The surface this nanobody covers is a largely hydrophobic stretch of helix, strand and loop on an NAD(P)-binding domain-containing protein from the Terrabacteria group. All structures here, and the effect of every replacement, come from computation rather than measurement.

Target: MARLRVAVLGLGEAGSAIAQDLLLAGAEVVGFDPVPEKTVPGLLRAQSEAEAAEGASLVLSVNWARVAREVAEKVAPVLRPGQVYADLLSTRQNWGPPL

Starting nanobody: QVQLQESGGGLVQAGGSLRLSCAASGSTSRILISGWYRQAPGKEREFVAGIVSSGVTIYADSVKGRFTISRDNAKNTVYLQMNSLKPEDTAVYYCAVLPLSSIGSIGRGGGLFPYWGQGTQVTVSS

Folding the sequences together gives this model.
């Protein structure tokens, strides 16, 4: 089975911890945060939310509702059938593509 | 397969406390992410609190300072201690977990959390 590729959008305290746990569990992790210094060891850092999302099986948004809508809008145009977009901090869990 | 059993809900007066439990059975895999969500009548289900396997906790602003999520790894159980309860906290509370063994199957069932409890009612009277 191919390794899971996960995009983590939002690398604050929670997002960074989730990314680190996924890396330790053997997933490939691509991340993005508008603050360039936010990263974790072993994370592949994309230059945008859309870039991070492309090619990921699972796209996790770890942003509060004020930002989460903006992130979803940036990612929606690049989502393909078969990708899962999940917003951990909002009511919209477990929806499939497209947004 | 994982089964989740929620308990600890009930009726309580405003200002009171309740402790919810979510016991996971049927899996020996480490739980990577556990969360509590709630749904009040006529509203969408909303995030309440989460805990990552590293111990990092996440809280919705509406509960921060009043609710505490914790985990007992030996019992495979996640808790939500709810203090200073308000009528606005009235809802059905659901736990959800993402085990390590489920990472490769995320998306096959259409979402992040493959396992949810059936919910426990919390009612806070004024």
């Amino acid at each position: 089975m191919a390794r899971l590729r996960v995009a983590v959008l939002g690398l604050g305290e929670a997002g960074s911890a989730i990314a680190q746990d996924l890396l330790l569990a053997g997933a490939e992790v691509v991340g993005f945060d508008p603050v360039p210094e936010k990263t974790v060891p072993g994370l592949l850092r994309a230059q945008s939310e859309a870039e991070a999302a492309e090619g990921a099986s699972l796209v996790l948004s770890v942003n509060w509702a004020r930002v989460a809508r903006e992130v979803a809008e940036k990612v929606a145009p690049v989502l393909r059938p078969g990708q899962v977009y999940a917003d951990l901090l909002s009511t919209r869990q477990n929806w499939g593509p497209p947004l | 397969q994982v089964q989740l059993q929620e308990s600890g809900g009930g009726l309580v007066q405003a200002g009171g406390s309740l402790r919810l439990s979510c016991a996971a059975s049927g899996s020996t895999s480490r739980i990577l992410i556990s969360g509590w969500y709630r749904q009040a009548p006529g509203k969408e289900r909303e995030f309440v609190a989460g805990i990552v396997s590293s111990g990092v906790t996440i809280y919705a602003d509406s509960v921060k300072g009043r609710f505490t999520i914790s985990r007992d790894n030996a019992k495979n159980t996640v808790y939500l201690q709810m203090n200073s309860l308000k009528p606005e906290d009235t809802a059905v509370y659901y736990c959800a977990v993402l085990p390590l063994s489920s990472i490769g199957s995320i998306g096959r069932g259409g979402g992040l959390f493959p396992y949810w409890g059936q919910g426990t009612q919390v009612t806070v009277s004024s």

Numbering is sequential along each chain, not by an antibody scheme. Initially, CDR2 lies along the target helix bearing Ala17, Ile18 and Asp21, CDR3 reaches a group of target leucines, and the framework meets the loops bearing Trp64 and Leu89. Each mutant is compared with the parent sequence, the best nanobody so far.

## Mutant 1

What happens with p.Ser53Asp and p.Ile58Glu in CDR2, plus p.Ile106Thr in CDR3?

Result: Predicted binding is reduced, and no reliable pose emerges. Ser53 hydrogen-bonds to target Asp21, which an aspartate could repel. Ile58 rests on target Ala14 and Trp64, and Ile106 on target Leu58, surfaces ill suited to polar groups. Any of these replacements could be responsible.

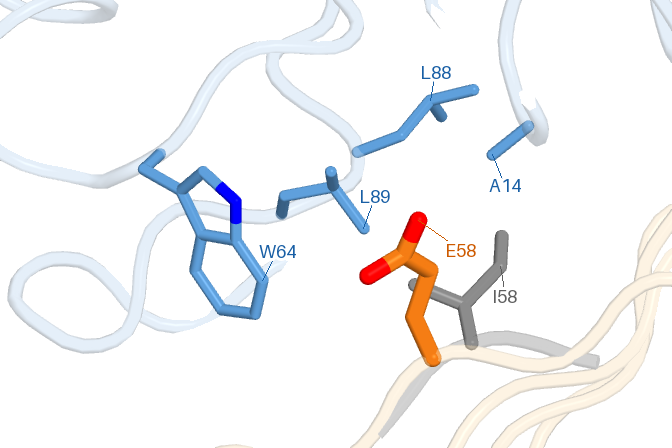
Close-up of p.Ile58Glu with target Ala14, Trp64, Leu88 and Leu89; the old side chain is gray, the new one orange and the target blue. In every panel, a dashed line is a polar contact in that particular model; only those that persist from model to model count as bonds in the text.

## Mutant 2

Does p.Leu112Ile in CDR3 matter?

Result: Predicted binding is unchanged. Leucine touches target Leu60, whereas isoleucine touches target Ala86 and Leu88, apparently trading one hydrophobic contact for a comparable one. The parent sequence stays.

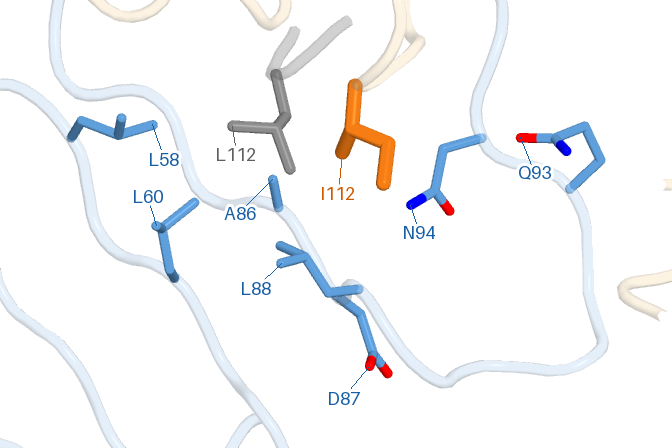
The p.Leu112Ile site, with target residues including Leu60, Ala86 and Leu88.

## Mutant 3

What about the reverse exchange, p.Ile106Leu, in the same loop?

Result: This is a poorer predicted binder, with an uncertain pose. Ile106 leans against target Leu58. Leucine is equally large and similarly hydrophobic but branches farther from the backbone, so exact shape may matter here.

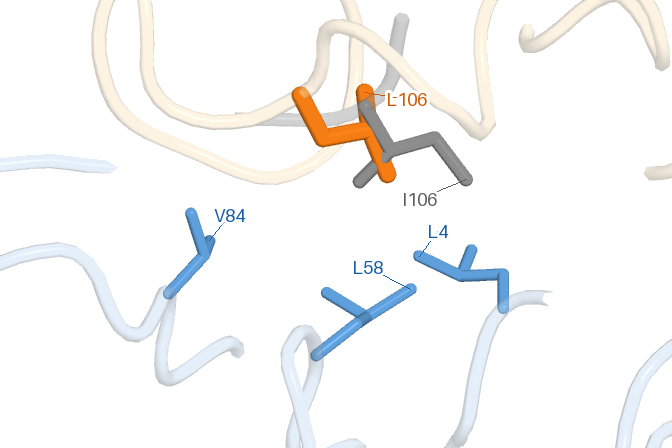
The p.Ile106Leu site with target Leu4, Leu58 and Val84.

## Mutant 4

How does p.Tyr59Asn in CDR2 fare?

Result: The replacement is computed to be neutral. Both side chains only graze target Trp64, so the ring seems dispensable. Binder Ile106 gains contact with target Val84, but the parent sequence stands.

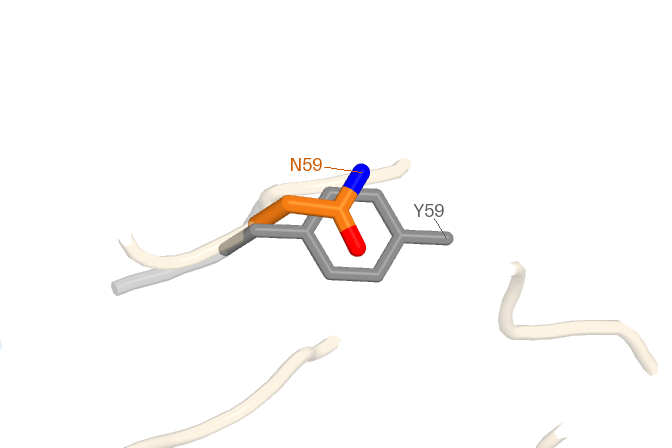
The p.Tyr59Asn site, with no target residue near enough to draw.

## Mutant 5

What does p.Gly111Thr do in CDR3?

Result: There is no predicted gain or loss. Glycine brushes target Asn94 and threonine brushes target Trp95, which binder Leu112 now also contacts. This peripheral position appears to have room for a small side chain.

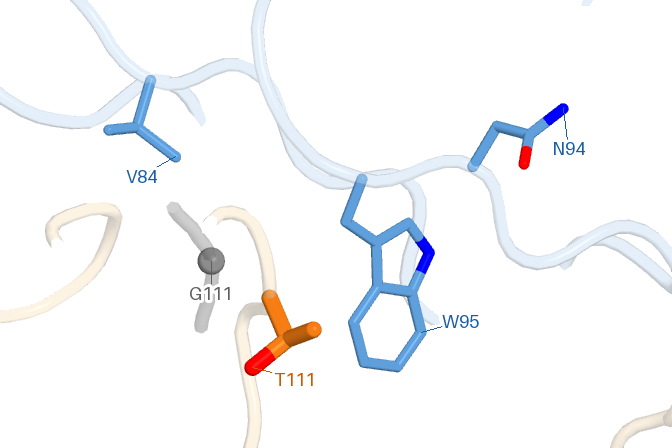
The p.Gly111Thr site with target Val84, Asn94 and Trp95.

## Mutant 6

And p.Ile103Gly, p.Gly104Trp and p.Gly111Asn together in CDR3?

Result: The combination is predicted to destabilize the complex, and its pose is unresolved. Glycine removes the side chain that meets target Leu4 and Leu22, a plausible cost. Gly104 and Gly111 make little contact, but replacing them could also restrict the loop's shape.

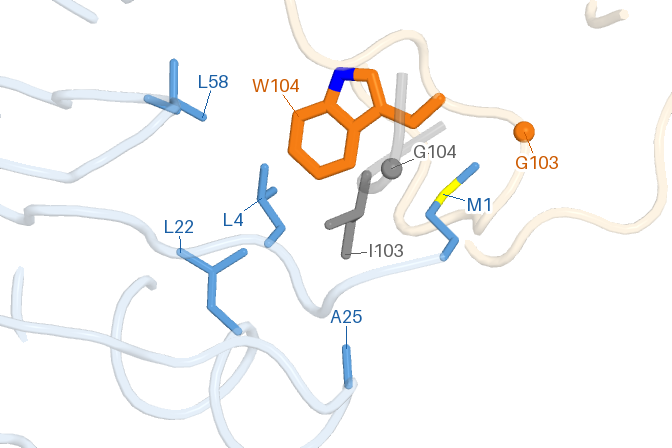
The p.Gly104Trp and p.Ile103Gly sites, laid onto the parent's pose, with target Leu4, Leu22, Ala25 and Leu58.

## Mutant 7

Where does p.Val52Asn in CDR2 lead?

Result: It brings a predicted loss, with no dependable pose. Val52 sits against target Ala17 and Ile18. An amide there would probably give up water without finding hydrogen-bond partners on those side chains.

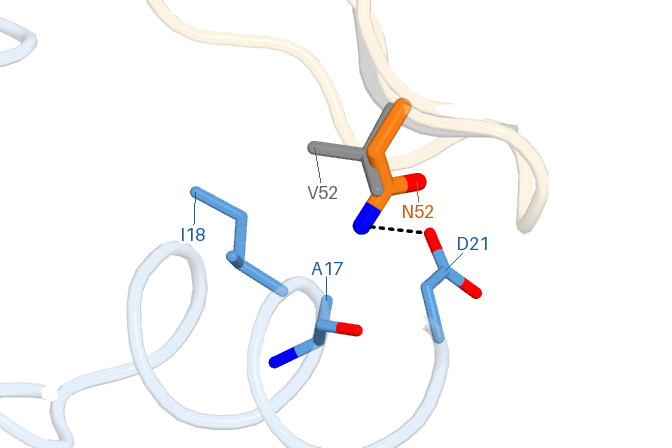
The p.Val52Asn site with target Ala17, Ile18 and Asp21.

## Mutant 8

What follows from p.Tyr59His in CDR2 with p.Gly110Asp and p.Leu112Ile in CDR3?

Result: Predicted binding is essentially unchanged. His59 has no consistent contact, Asp110 skims target Asn94, and Ile112 meets Asn94 instead of target Leu60. Binder Val52 loses target Ala17 and binder Ile106 loses target Leu58, with no evident compensation. The starting nanobody remains the parent sequence.

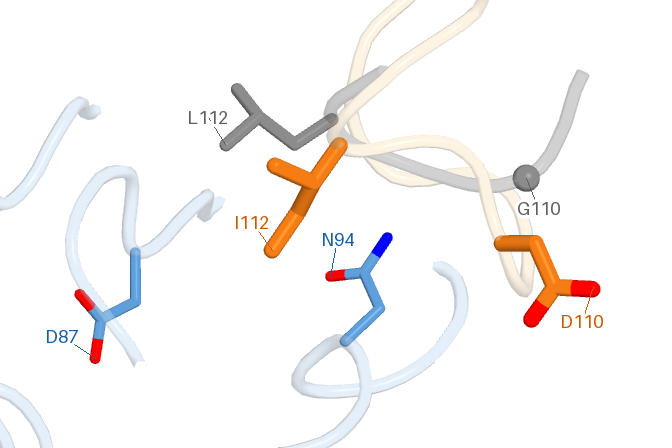
The p.Leu112Ile and p.Gly110Asp sites, with the parent laid onto the new pose, beside target Asp87 and Asn94.

## Mutant 9

How does p.Phe113Val in CDR3 compare?

Result: Predicted binding is improved. Phenylalanine contacts target Leu88, while valine has no stable partner, and the pose shifts. Binder Ile106 gains target Ser57 and Val84, binder Ile103 trades target Leu4 for Met1, and binder Ile33 leaves target Ile18. Removing the ring may let CDR3 settle more comfortably. This mutant becomes the parent sequence.

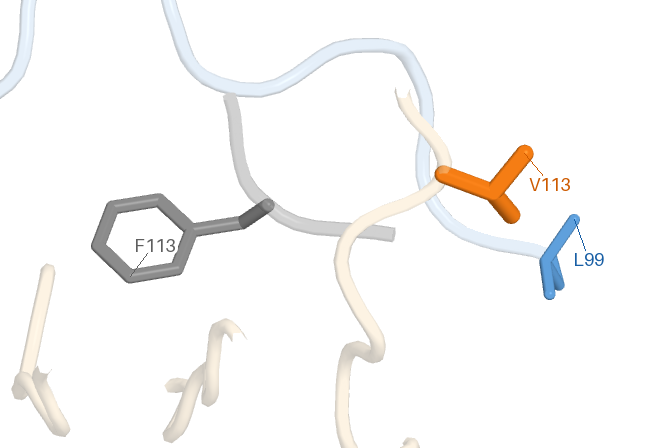
The p.Phe113Val site, with the parent laid onto the new pose, beside target Leu99.

## Mutant 10

Does p.Arg30Lys in CDR1 make a difference?

Result: The exchange is computed to be neutral. Both residues are positive and lie just within reach of target Asp21, so little changes chemically. Arg30 stays.

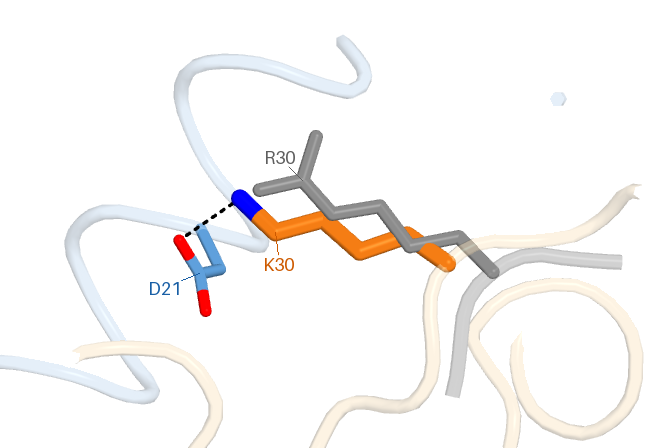
The p.Arg30Lys site with target Asp21.

## Mutant 11

What comes of p.Pro114Glu near the end of CDR3?

Result: This is a far better predicted binder. Glutamate keeps proline's contact with target Trp95, while binder Arg30 closes on target Asp21 and binder Leu98 on target Leu88. Releasing proline's backbone constraint may improve the overall seating, and the new charge may also contribute. Glu114 joins Val113 in the parent sequence.

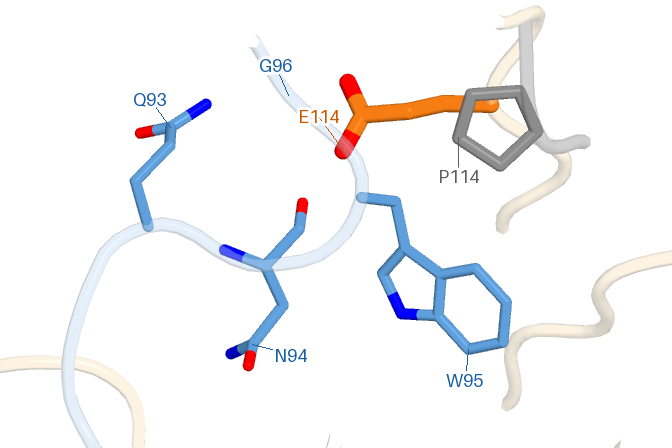
The p.Pro114Glu site with target Gln93, Asn94, Trp95 and Gly96.

## Mutant 12

What is the effect of p.Leu112Trp in CDR3?

Result: It is computed to be strongly unfavorable. Tryptophan reaches the same target residues that leucine now does: Leu58, Val84 and Trp95. However, binder Arg30 loses target Asp21 and binder Leu98 loses target Leu88, suggesting that the bulky ring props the interface open.

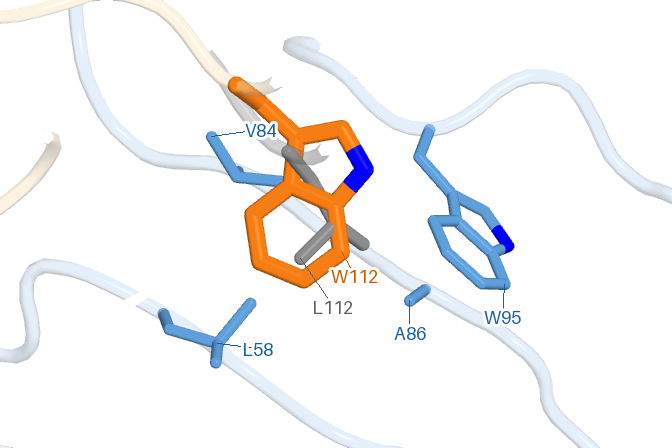
The p.Leu112Trp site with target Leu58, Val84, Ala86 and Trp95.

## Mutant 13

How do p.Ser54Thr and p.Tyr59Asn in CDR2 fare with p.Leu98Arg in CDR3?

Result: The predicted loss is large, and the pose cannot be trusted. Ser54 only brushes target Ala17, and Asn59 was neutral in an earlier parent. Suspicion falls on Arg98, which puts a charge where leucine meets target Leu88, though this mutant does not isolate it.

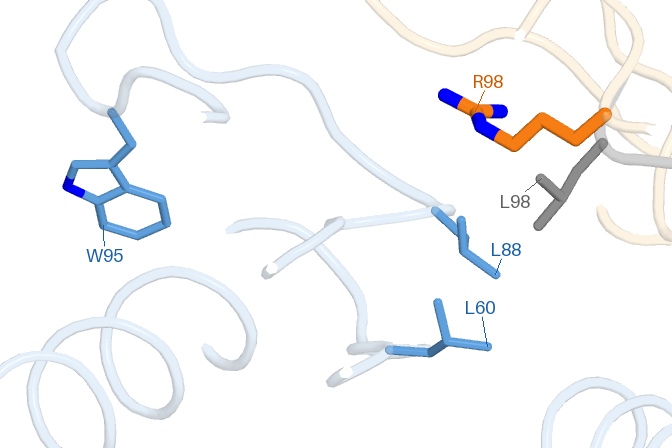
The p.Leu98Arg site with target Leu60, Leu88 and Trp95.

## Mutant 14

What about p.Leu112Gln in CDR3?

Result: Predicted binding is greatly reduced. Glutamine keeps none of leucine's hold on target Leu58, Val84 and Trp95. Binder Leu32 gains target Leu22 and binder Val113 gains target Val84, but Arg30 and Leu98 again lose their partners. Taken with isoleucine and tryptophan, this suggests position 112 needs a medium-sized aliphatic side chain.

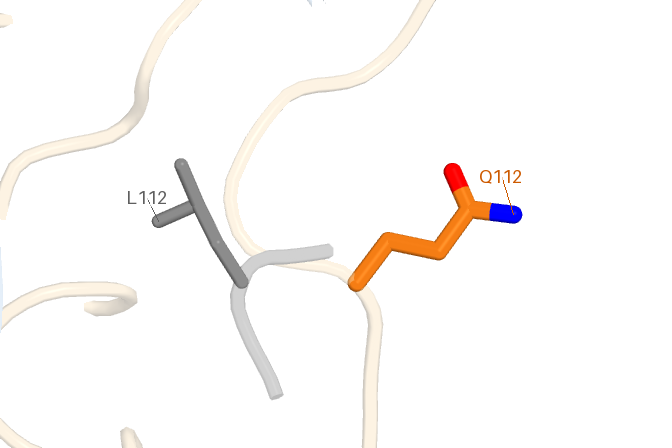
The p.Leu112Gln site, with the parent laid onto the new pose and no target residue near enough to draw.

## Mutant 15

What happens with p.Ser53His in CDR2, plus p.Leu98Val and p.Gly107Asn in CDR3?

Result: The set is computed to be unfavorable. His53 touches target Asp21 without serine's hydrogen bond, the shorter Val98 gives up target Leu88, and Asn107 presses closer to target Leu4. Binder Arg30 and Leu32 leave Asp21, Leu32 finds target Leu22, and binder Ile103 loses target Leu58. No single cause can be assigned.

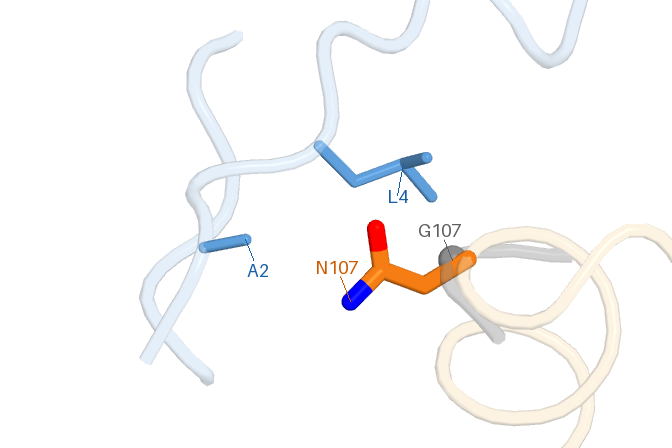
The p.Gly107Asn site with target Ala2 and Leu4.

## Mutant 16

And p.Ile33Leu in CDR1, p.Tyr59Ser in CDR2 and p.Val113Lys in CDR3?

Result: Together they are predicted to stabilize the complex. Ile33 touches target Ile18 in this parent, whereas Leu33 reaches target Leu88, and binder Leu32 gains target Leu22. Ser59 still only skims target Trp64, and Lys113, like valine, has no lasting contact. Better CDR1 packing is a plausible but unisolated cause. All three enter the parent sequence.

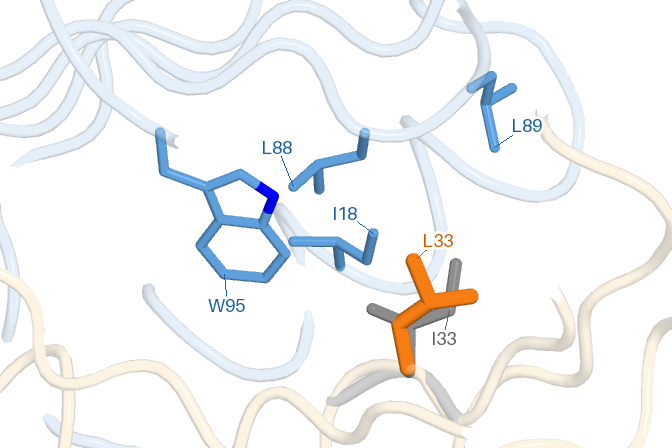
The p.Ile33Leu site with target Ile18, Leu88, Leu89 and Trp95.

## Mutant 17

What follows from p.Ser53Arg in CDR2 with p.Leu98Tyr and p.Gly107Met in CDR3?

Result: This is a much poorer predicted binder. Despite its complementary charge, Arg53 only grazes target Asp21, and both serine's hydrogen bond and binder Arg30's salt bridge to that residue disappear. Tyr98 keeps target Leu88 but loses Trp95, and binder Tyr37 leaves target Arg92. New contacts, Met107 against target Leu4 and a hydrogen bond from binder Glu44 to target Thr91, apparently cannot compensate. The parent sequence stands.

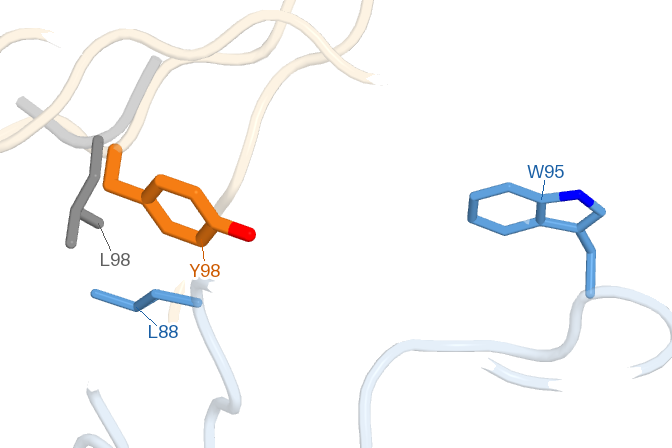
The p.Leu98Tyr site with target Leu88 and Trp95.

## What this target wants

The best design is mutant 16, a far better predicted binder than the start, with a confidently modelled interface. It carries p.Ile33Leu, p.Tyr59Ser, p.Phe113Lys and p.Pro114Glu.

Final nanobody: QVQLQESGGGLVQAGGSLRLSCAASGSTSRILLSGWYRQAPGKEREFVAGIVSSGVTISADSVKGRFTISRDNAKNTVYLQMNSLKPEDTAVYYCAVLPLSSIGSIGRGGGLKEYWGQGTQVTVSS

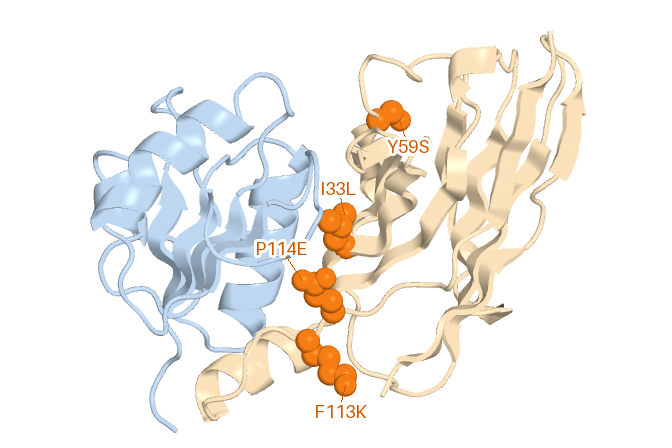
The final complex, with the target pale blue, the binder pale orange and side chains that differ from the start as orange spheres.

The predictions favor closely fitted aliphatic side chains over the target's hydrophobic surface. Binder Val52 and Ile58 cover target Ala14 and its surroundings, Leu33 and Leu98 share target Leu88, Ile103 and Ile106 share target Leu58, and Leu112 meets target Val84 and Trp95. Framework Phe47 adds an aromatic face against target Trp64 and Leu89.

Polar partners suit the charged sites. Binder Ser53 hydrogen-bonds to target Asp21, and binder Arg30 forms a salt bridge with it. Binder Glu114, from the largest single predicted gain, pairs with target Arg92 and hydrogen-bonds to the backbone of target Trp95. Binder position 59 appears permissive, and position 113 does better without phenylalanine.

The predictions disfavor asparagine at binder position 52, leucine at 106, and either a bulky ring or an amide at 112. Every mutant replacing Ser53 or Leu98 is also a poorer predicted binder, although those replacements always come with others, so the case for keeping them is less direct.